The starting design is a 69-residue minibinder set against a tyrosine recombinase domain-containing protein from Corynebacterium. All structures and outcomes here are computed, with each mutation judged from a predicted complex and none measured in the laboratory.

Target: MLRAQLLTILDLTTGAGLSSQEIRHLRGSDISPLELPERTVVQIAVRKKGVVSRVVPVVCPVRGHRLLTRAREVGQGYVFPIVGETMPRNAICHVAEELVEQGFPGFNAAALRNRWVVKLASDPGVPAAMLMKMAGIADLRVLHDLEADLPKFSPEDEARALLHCKGEDL

Starting design: MKNFTKKEKEKAKELYKSVKKEIDPNTSESEINYIILIAWADLYGDDEDGFIILPKFYEVYKELKKKEQ

Predicted structure:
């Protein structure tokens, strides 16, 4: 149980940028395949107050396969594994507490989500508008809190990036 | 690594190699712990006894790091 819970947390935080609350509400019916010309990937309809607030693709084959398999197992049930029928409010932090009890330092789910945000923000193929939409952030000021983790670029790197842009007007 | 089977020792070496690719001298201890957790999940998440193995791998990581210094 606890192992499956940890894997689900990692797949959904570092792999898809969900918060603890979003993980606790996720249903199997929210996870579906997405067919692209290149291949089939996975997508997650992330809910806030019962309504889909954003859709996040999961392109890692291992994480995507694990999530789809789980979704098919549970149908409209919870993706996050629980004992019984009622989702505990502390379900995610309880996993971290159990890891600490077993001698691992634990984790912070917000920090794990932030790793996903930083990874996307650092990828030149992910424009800011795309990042904001996938991450469910309305304001780039959120990235200010993560500035220390963002990549540093030389003036030469910045110049090269502009050379590849069609913006001769820059 | 005294209480590890041969298979567990081999897995610990794989974990250590995977973690070393992701860190540099400026990587914080907290960040290293997240890297260990993620690497463990990617390499061995489907293995039985996962949480017992994870604390062991954390201790093995520290031992292997000492030996390389």
């Amino acid at each position: 149980m606890l192992r499956a819970q940890l894997l689900t947390i990692l797949d959904l935080t570092t792999g898809a940028g969900l918060s603890s609350q979003e993980i606790r509400h996720l249903r199997g019916s929210d996870i579906s395949p997405l067919e692209l010309p290149e291949r089939t990937v996975v997508q997650i309809a992330v809910r806030k107050k019962g309504v889909v607030s954003r859709v996040v693709p999961v392109v890692c084959p291992v994480r995507g396969h694990r999530l789809l398999t789980r979704a098919r197992e549970v149908g409209q049930g919870y993706v996050f594994p629980i004992v019984g029928e009622t989702m505990p409010r502390n379900a995610i932090c309880h996993v971290a507490e159990e890891l600490v009890e077993q001698g691992f330092p634990g984790f912070n789910a917000a920090a794990l989500r932030n790793r996903w945000v930083v990874k996307l923000a650092s990828d030149p193929g992910v424009p800011a508008a795309m990042l904001m939409k996938m991450a469910g952030i309305a304001d780039l000021r959120v990235l200010h809190d993560l500035e220390a983790d963002l990549p540093k670029f030389s003036p030469e790197d910045e110049a090269r990036a502009l050379l590849h842009c069609k913006g001769e007007d820059l | 690594m005294k209480n590890f089977t041969k298979k567990e020792k081999e897995k610990a070496k794989e974990l250590y190699k995977s973690v070393k690719k992701e860190i540099d001298p400026n990587t914080s201890e907290s960040e290293i712990n997240y890297i260990i957790l993620i690497a463990w999940a990617d390499l061995y998440g489907d293995d039985e006894d996962g949480f017992i193995i994870l604390p062991k791998f954390y201790e093995v990581y520290k031992e292997l790091k000492k030996k390389e210094q």

The binder faces the target with its second and third helices. From helix 2, Tyr34, Leu37 and Trp40 cover a largely nonpolar target surface that includes Leu6, Leu7, Leu10, Phe104, Phe107 and Leu112. From helix 3, Phe51 lies near the target's N-terminus, while Leu54 and Tyr58 rest against target Phe104. Around the edge, the binder's Glu31 and Asp42 form salt bridges with target Arg115 and Arg63, respectively. This design is the first lead, and each mutant is built from the current lead and compared with it.

## Mutant 1: E31I, L37R, D46K

E31I removes the binder's salt bridge to target Arg115. L37R replaces a leucine nestled among target Leu6, Leu10, Phe104 and Phe107, and D46K reverses the charge of a loop residue that brushes target Arg3, Leu7 and Arg66.

The calculation strongly disfavors this mutant, so the lead is unchanged. No reliable bound arrangement emerges. Burying arginine among nonpolar side chains is probably costly, but the lost salt bridge and a lysine placed near target arginines could also contribute.

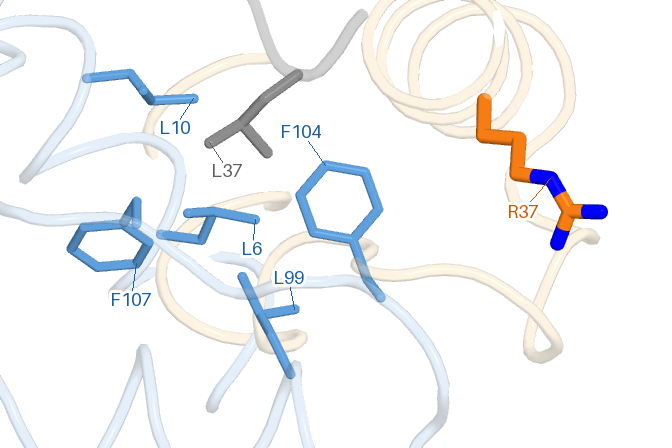
L37R laid onto the lead's pose near target Leu6, Leu10, Phe104 and Phe107, with the old side chain in gray, the new one in orange and target residues in blue. In every panel, a dashed line is a polar contact in that particular model; a bond that most other predictions lack is treated as absent in the text.

## Mutant 2: Y34A, L37R, A41P

All of these mutations fall in helix 2. Tyr34 lies against target Phe107, Ala111, Leu112 and Arg115 and hydrogen bonds to the backbone of Asn108. Leu37 again becomes arginine, and Ala41 only grazes target Leu7 and Leu10.

This combination is also heavily disfavored and is set aside. The model cannot place the binder with confidence. Losing an aromatic ring, burying a charge and putting proline into a helix are all plausible causes, and this mutant cannot separate them.

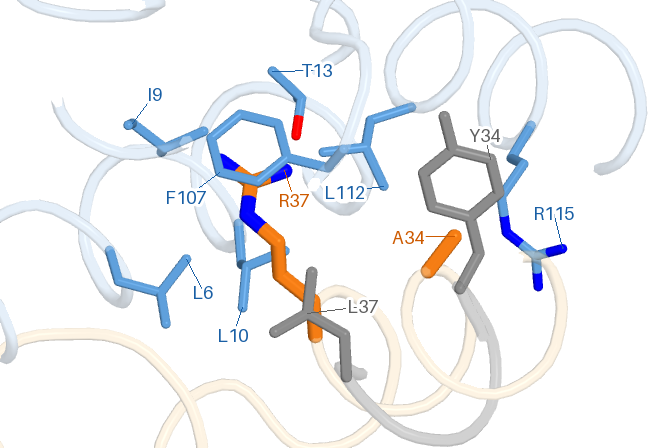
L37R and Y34A laid onto the lead's pose, with target Leu6, Leu10, Phe107, Leu112 and Arg115.

## Mutant 3: A41S

A41S adds a hydroxyl to the small helix 2 side chain at the fringe of target Leu7 and Leu10.

The calculation favors the change, and this mutant becomes the current lead. Ser41 stays in light contact with both leucines and now also approaches target Arg66. A small polar group may suit this boundary between nonpolar and charged surface, though the contacts change too little to establish that.

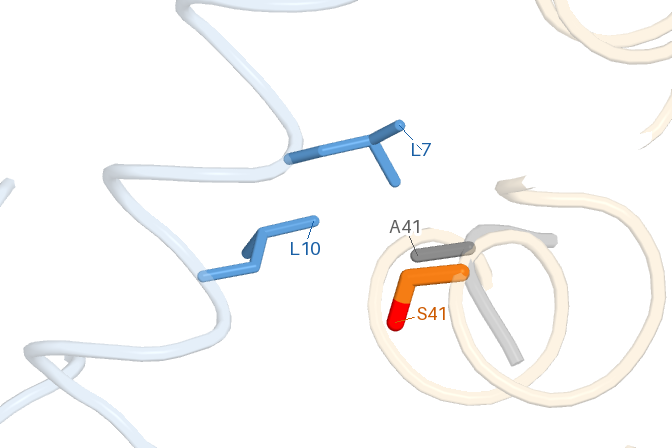
A41S beside target Leu7 and Leu10.

## Mutant 4: I38T, D47S, P55K

Ile38, in helix 2, contacts target Thr14 and Arg115. Asp47, in the following loop, hydrogen bonds through its backbone to target Arg3. Pro55, in helix 3, sits against target Gln102.

The set is favored, and all three mutations join A41S in the lead. Thr38 keeps the contact with Thr14 but not Arg115, and Ser47 preserves the backbone bond. Lys55 hydrogen bonds to the backbone of Gln102 and lies along target Phe104. The binder's Tyr34 shifts toward Thr14 and away from target Phe107, Asn108 and Ala111, while its Leu37 picks up Pro105 and its Phe51 picks up Phe104.

Lysine offers both a nonpolar stem and a hydrogen-bonding tip, and removing proline may steady the helix. That is an appealing explanation, but the credit belongs to the group.

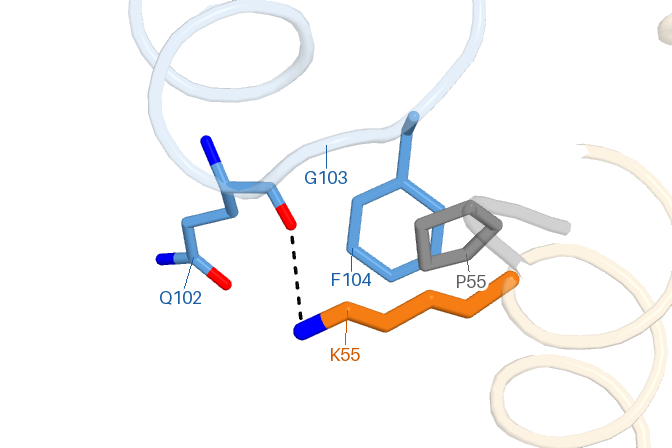
P55K with target Gln102, Gly103 and Phe104.

## Mutant 5: L37E, F51S

Two nonpolar binder residues become polar. In the current lead, Leu37 touches target Leu6, Leu10 and Pro105, and Phe51 touches target Leu2, Arg3, Leu99 and Phe104.

The pair is sharply disfavored and is not kept. The prediction yields no dependable complex. Glutamate would have to shed water to lie against leucines, and serine is too small to fill the space of a phenyl ring, so either could undermine the nonpolar center.

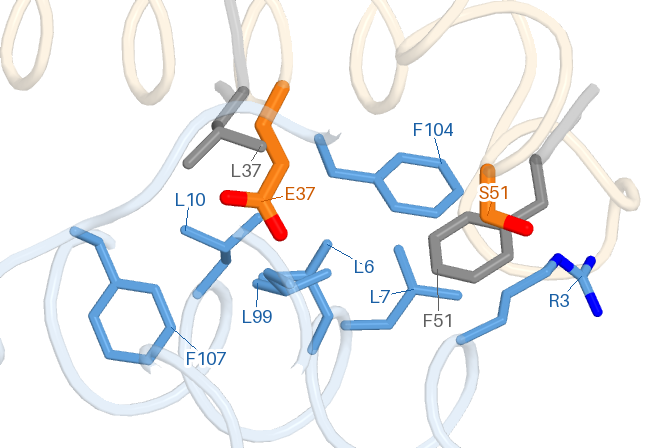
L37E and F51S laid onto the lead's pose, with target Arg3, Leu6, Leu10, Leu99 and Phe104.

## Mutant 6: S41A, K55P

These mutations restore two starting residues. In the current lead, the backbone of Ser41 hydrogen bonds to target Arg66, while Lys55 bonds to the backbone of target Gln102 and contacts Phe104.

The calculation disfavors the reversal, so serine and lysine stay. Ala41 retains the bond to Arg66, which therefore does not need the hydroxyl. Pro55 still touches Phe104 but loses the bond to Gln102, and the binder's Tyr34 returns to its original partners. The result fits a benefit from Ser41, Lys55 or both.

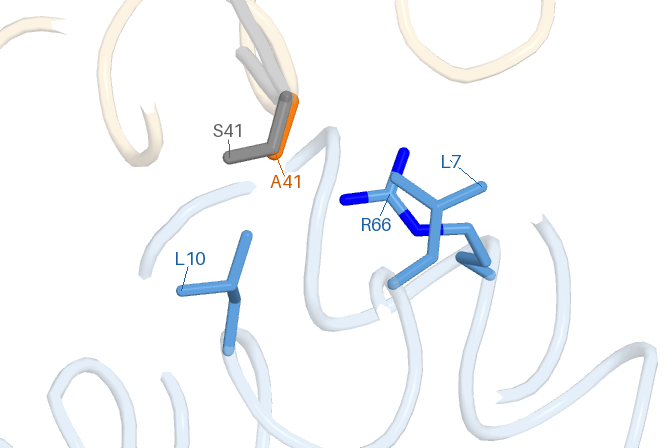
S41A with target Leu7, Leu10 and Arg66.

## Mutant 7: F51Q, Y58H, K62N

This set runs along helix 3. Phe51 is surrounded by target Leu2, Arg3, Leu99 and Phe104, Tyr58 covers target Phe104 and Pro105, and Lys62 just reaches target Gly103.

The mutant is disfavored by a wide margin, and the lead stands. Gln51 keeps Arg3 and hydrogen bonds to target Gln102, but gives up the nonpolar partners. His58 retains only Pro105, and Asn62 has no consistent contact. Both aromatic contacts with Phe104 are gone, and a new hydrogen bond apparently cannot repay the lost packing.

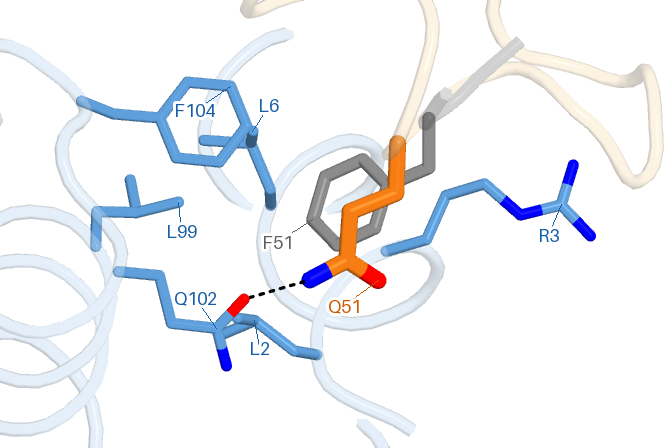
F51Q among target Leu2, Arg3, Leu6, Leu99, Gln102 and Phe104.

## Mutant 8: K11E

K11E reverses a charge in helix 1, at a position with no lasting contact with the target.

The change is disfavored, and Lys11 remains. Glu11 does not engage the target either, so the contacts offer no explanation. An effect on the binder's own fold is possible.

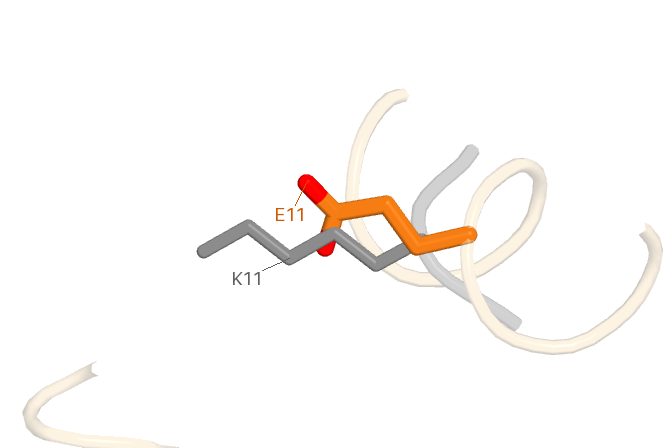
K11E, with no target residue close enough to be drawn.

## Mutant 9: I32T, Y34H

Ile32, in helix 2, makes no regular contact with the target. Its neighbor Tyr34 currently rests on target Thr14, Leu112 and Arg115.

The calculation favors the pair, and both mutations enter the lead. Thr32 remains clear of the target, while His34 lies against Phe107 and Leu112 and hydrogen bonds to the target backbone at Asn108. Elsewhere in the binder, Glu22 gains a salt bridge to Arg115, Leu37 regains Phe107, and Gly45 loses its backbone bond to target Arg3.

The smaller ring may fit beside this target loop while leaving Arg115 available to Glu22. However, tyrosine reaches Phe107 and Asn108 in some earlier designs too, and a contribution from Thr32 cannot be excluded.

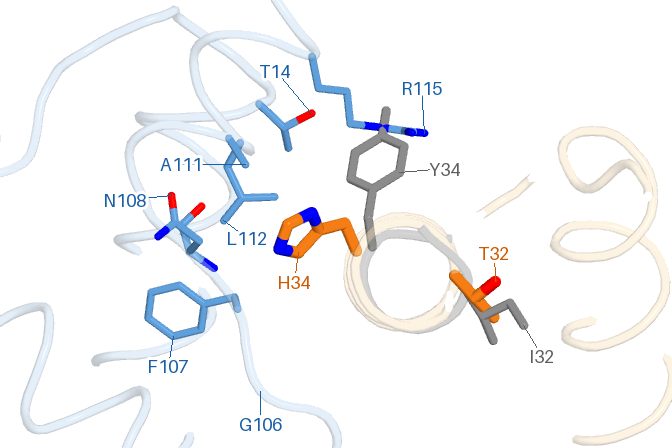
Y34H and I32T, with target Thr14, Phe107, Asn108, Leu112 and Arg115.

## Mutant 10: I35S

I35S puts a small polar residue in place of a helix 2 isoleucine that skims target Arg115.

The calculation is essentially indifferent, and the lead keeps Ile35. Ser35 does form a hydrogen bond to Arg115. At the rim of an interface such a bond may simply replace one to water, bringing little net gain.

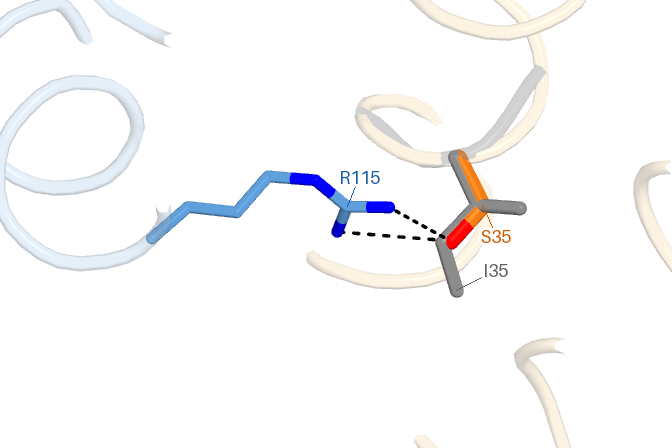
I35S next to target Arg115.

## Mutant 11: E22I, N33H, E48D

Glu22, in helix 1, forms salt bridges with target Arg115 and Lys119. Asn33, in helix 2, leans on target Pro105, and the loop residue Glu48 lightly touches target Arg3.

This set is disfavored and goes no further. His33 and Asp48 keep the contacts of the residues they replace, whereas Ile22 no longer engages the target. The lost charge pairing is the likeliest cause, although E22I is not tested alone.

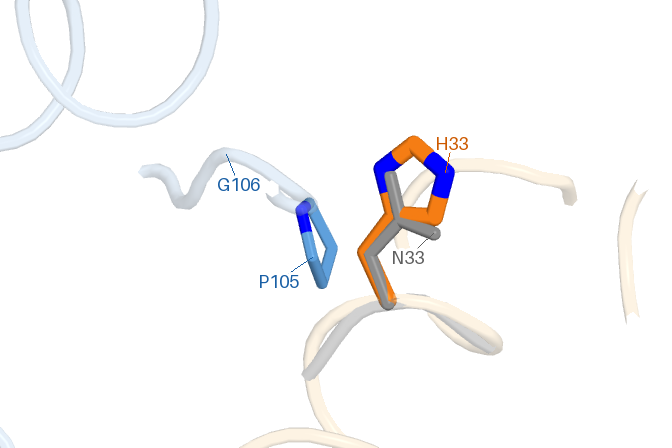
N33H with target Pro105 and Gly106.

## Mutant 12: S41P, F51L, K55Y

Ser41 bonds through its backbone to target Arg66. Phe51 now contacts target Leu2, Arg3, Leu6 and Phe104, and Lys55 links to the backbone of target Gln102 while lying against Phe104.

The calculation strongly disfavors the combination, leaving the lead as it is. The binder has no trustworthy placement. Proline may distort helix 2, leucine may underfill the space of Phe51, and tyrosine may be unable to reproduce the lysine's hydrogen bond.

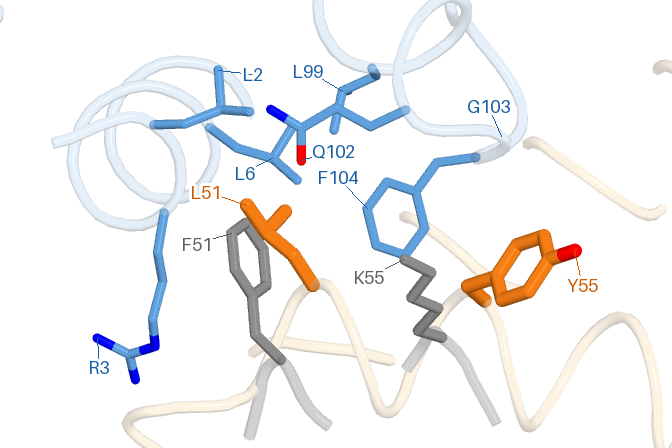
F51L and K55Y, with target Leu2, Arg3, Leu6, Gln102 and Phe104.

## Mutant 13: W40L

Trp40 spreads its ring from helix 2 across target Arg3, Leu6 and Leu7. W40L keeps the position nonpolar but makes it smaller.

This single mutation is heavily disfavored, and tryptophan stays. Leu40 makes no steady contact at all. The binder's Ser41 trades its bond to target Arg66 for contacts with Leu10 and Arg63, and the backbone of Asp46 bonds to Arg3, without making up the loss. Nonpolar character alone is evidently insufficient, and the reach and broad face of the indole probably matter.

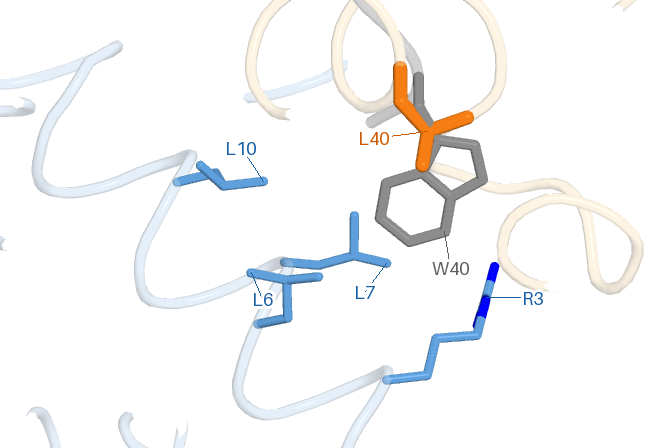
W40L with target Arg3, Leu6, Leu7 and Leu10.

## Mutant 14: E31Y, I35D, L37M

Within helix 2, Glu31 pairs with target Arg115, and Ile35 grazes the same arginine. Leu37 sits among target Leu6, Leu10, Pro105 and Phe107.

The mutant is strongly disfavored and is dropped. Tyr31 contacts Arg115 and hydrogen bonds to target Asp149, while Asp35 supplies a replacement salt bridge to Arg115. Met37 adds target Gly106 but loses Leu6. These reasonable-looking contacts do not account for so large a decline, though a poorer fit of methionine could play a part.

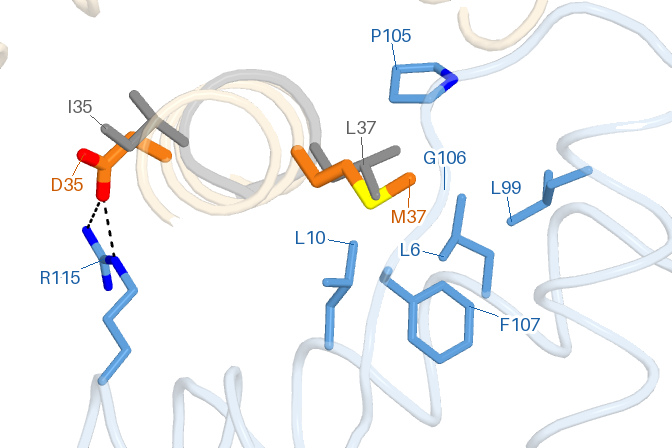
L37M and I35D, with target Leu6, Leu10, Pro105, Phe107 and Arg115.

## Mutant 15: H34I, W40E, K55L

His34 contacts target Phe107 and Leu112 and bonds to the backbone of Asn108. Trp40 covers target Arg3, Leu6 and Leu7, and Lys55 engages target Gln102 and Phe104.

The calculation weighs heavily against this set, and the lead holds. No convincing complex is predicted. The side chains of Ile34 and Leu55 cannot hydrogen bond to the target backbone, and Glu40 puts a charge beside leucines. Given the W40L result, losing tryptophan might be enough by itself.

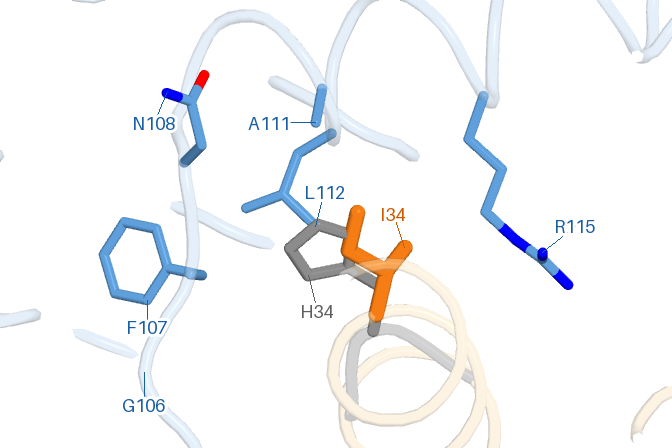
H34I with target Phe107, Asn108, Ala111, Leu112 and Arg115.

## Mutant 16: L37S, G50A

L37S shortens the binder side chain that meets target Leu6, Leu10, Pro105 and Phe107. G50A adds a methyl group in helix 3, where glycine is only marginally in touch with target Arg3.

The pair is markedly disfavored, with a large drop, and neither mutation is retained. Ser37 reaches only Leu10, while Ala50 remains at the edge of Arg3. A gap in the nonpolar center is the more likely cause, though alanine could also crowd the binder's own structure.

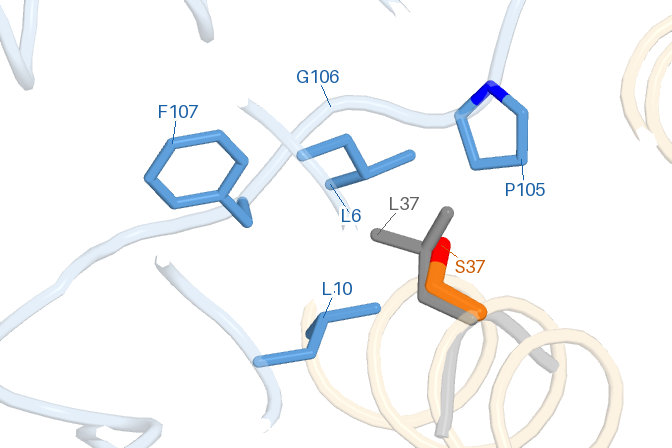
L37S with target Leu6, Leu10, Pro105 and Phe107.

## Mutant 17: S41T

S41T keeps the hydroxyl and adds a methyl group at the helix 2 position whose backbone bonds to target Arg66.

Threonine is disfavored, so Ser41 remains. Thr41 presses against target Leu10, and the Arg66 bond disappears. Target Arg3 exchanges its bond to the binder's Ser47 for bonds to Gly45 and Asp46, and Phe51 loses target Leu6. The branched side chain seems to nudge its surroundings out of place. With serine also preferred to alanine, the position appears to suit a small, unbranched polar residue.

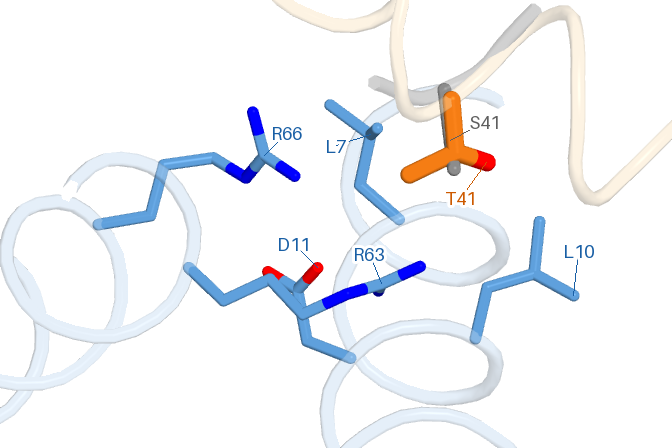
S41T with target Leu7, Leu10, Arg63 and Arg66.

## Mutant 18: L37F

L37F places a larger, aromatic side chain at the helix 2 position bordered by target Leu6, Leu10, Pro105 and Phe107.

The calculation disfavors it, and leucine is kept. Phe37 reaches target Leu99 but loses Leu6. Helix 3 also loosens, as Leu54 loses target Pro105, Lys55 its bond to Gln102, and Tyr58 its contact with Phe104. The ring probably takes up enough extra room to disturb the neighboring helix's fit.

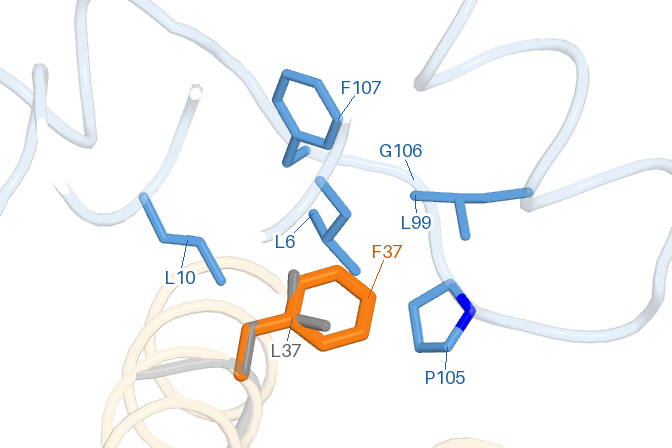
L37F among target Leu6, Leu10, Leu99, Pro105 and Phe107.

## What the target wants

The best design overall is mutant 9, which carries I32T, Y34H, I38T, A41S, D47S and P55K. The calculation favors it strongly over the starting design and predicts its interface with confidence.

Final design: MKNFTKKEKEKAKELYKSVKKEIDPNTSESETNHIILTAWSDLYGDSEDGFIILKKFYEVYKELKKKEQ

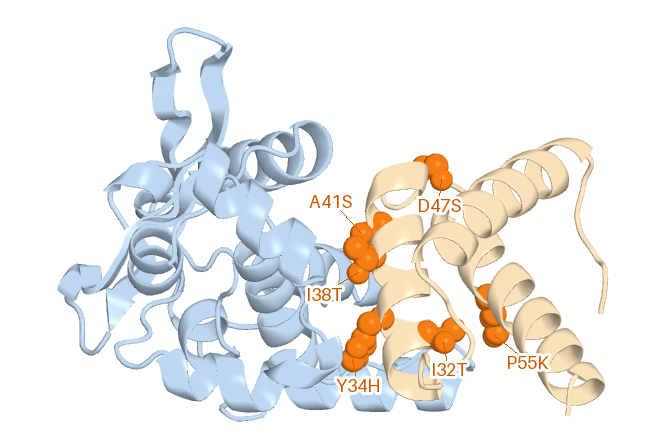
The whole final complex, with the target in pale blue, the binder in pale orange and side chains that differ from the start as orange spheres.

The predictions favor a closely fitted nonpolar center. The clearest preferences are for a broad tryptophan at binder position 40, over target Arg3, Leu6 and Leu7, and for leucine at 37, where phenylalanine appears too bulky. Phe51, Leu54 and Tyr58 complete the cover around target Phe104, although none is tested alone.

Around that center, the predictions favor polar residues. Serine at 41 is preferred to both alanine and threonine. Histidine at 34 and lysine at 55 each combine packing with a hydrogen bond to the target backbone, though each arrives with other mutations. The binder's acidic Glu22, Glu31, Asp42 and Asp46 are modelled pairing with the target's basic rim of Arg63, Arg66, Arg115 and Lys119.

The changes to avoid, by these predictions, are shrinking Trp40, enlarging Leu37 and reversing the charge of Lys11. Evidence from combined mutations also argues against charged or small polar residues in the center, proline at 41 and removal of the rim's salt bridges. An extra hydrogen bond at the edge is not enough to make a design better, and the favored designs all keep the nonpolar center intact.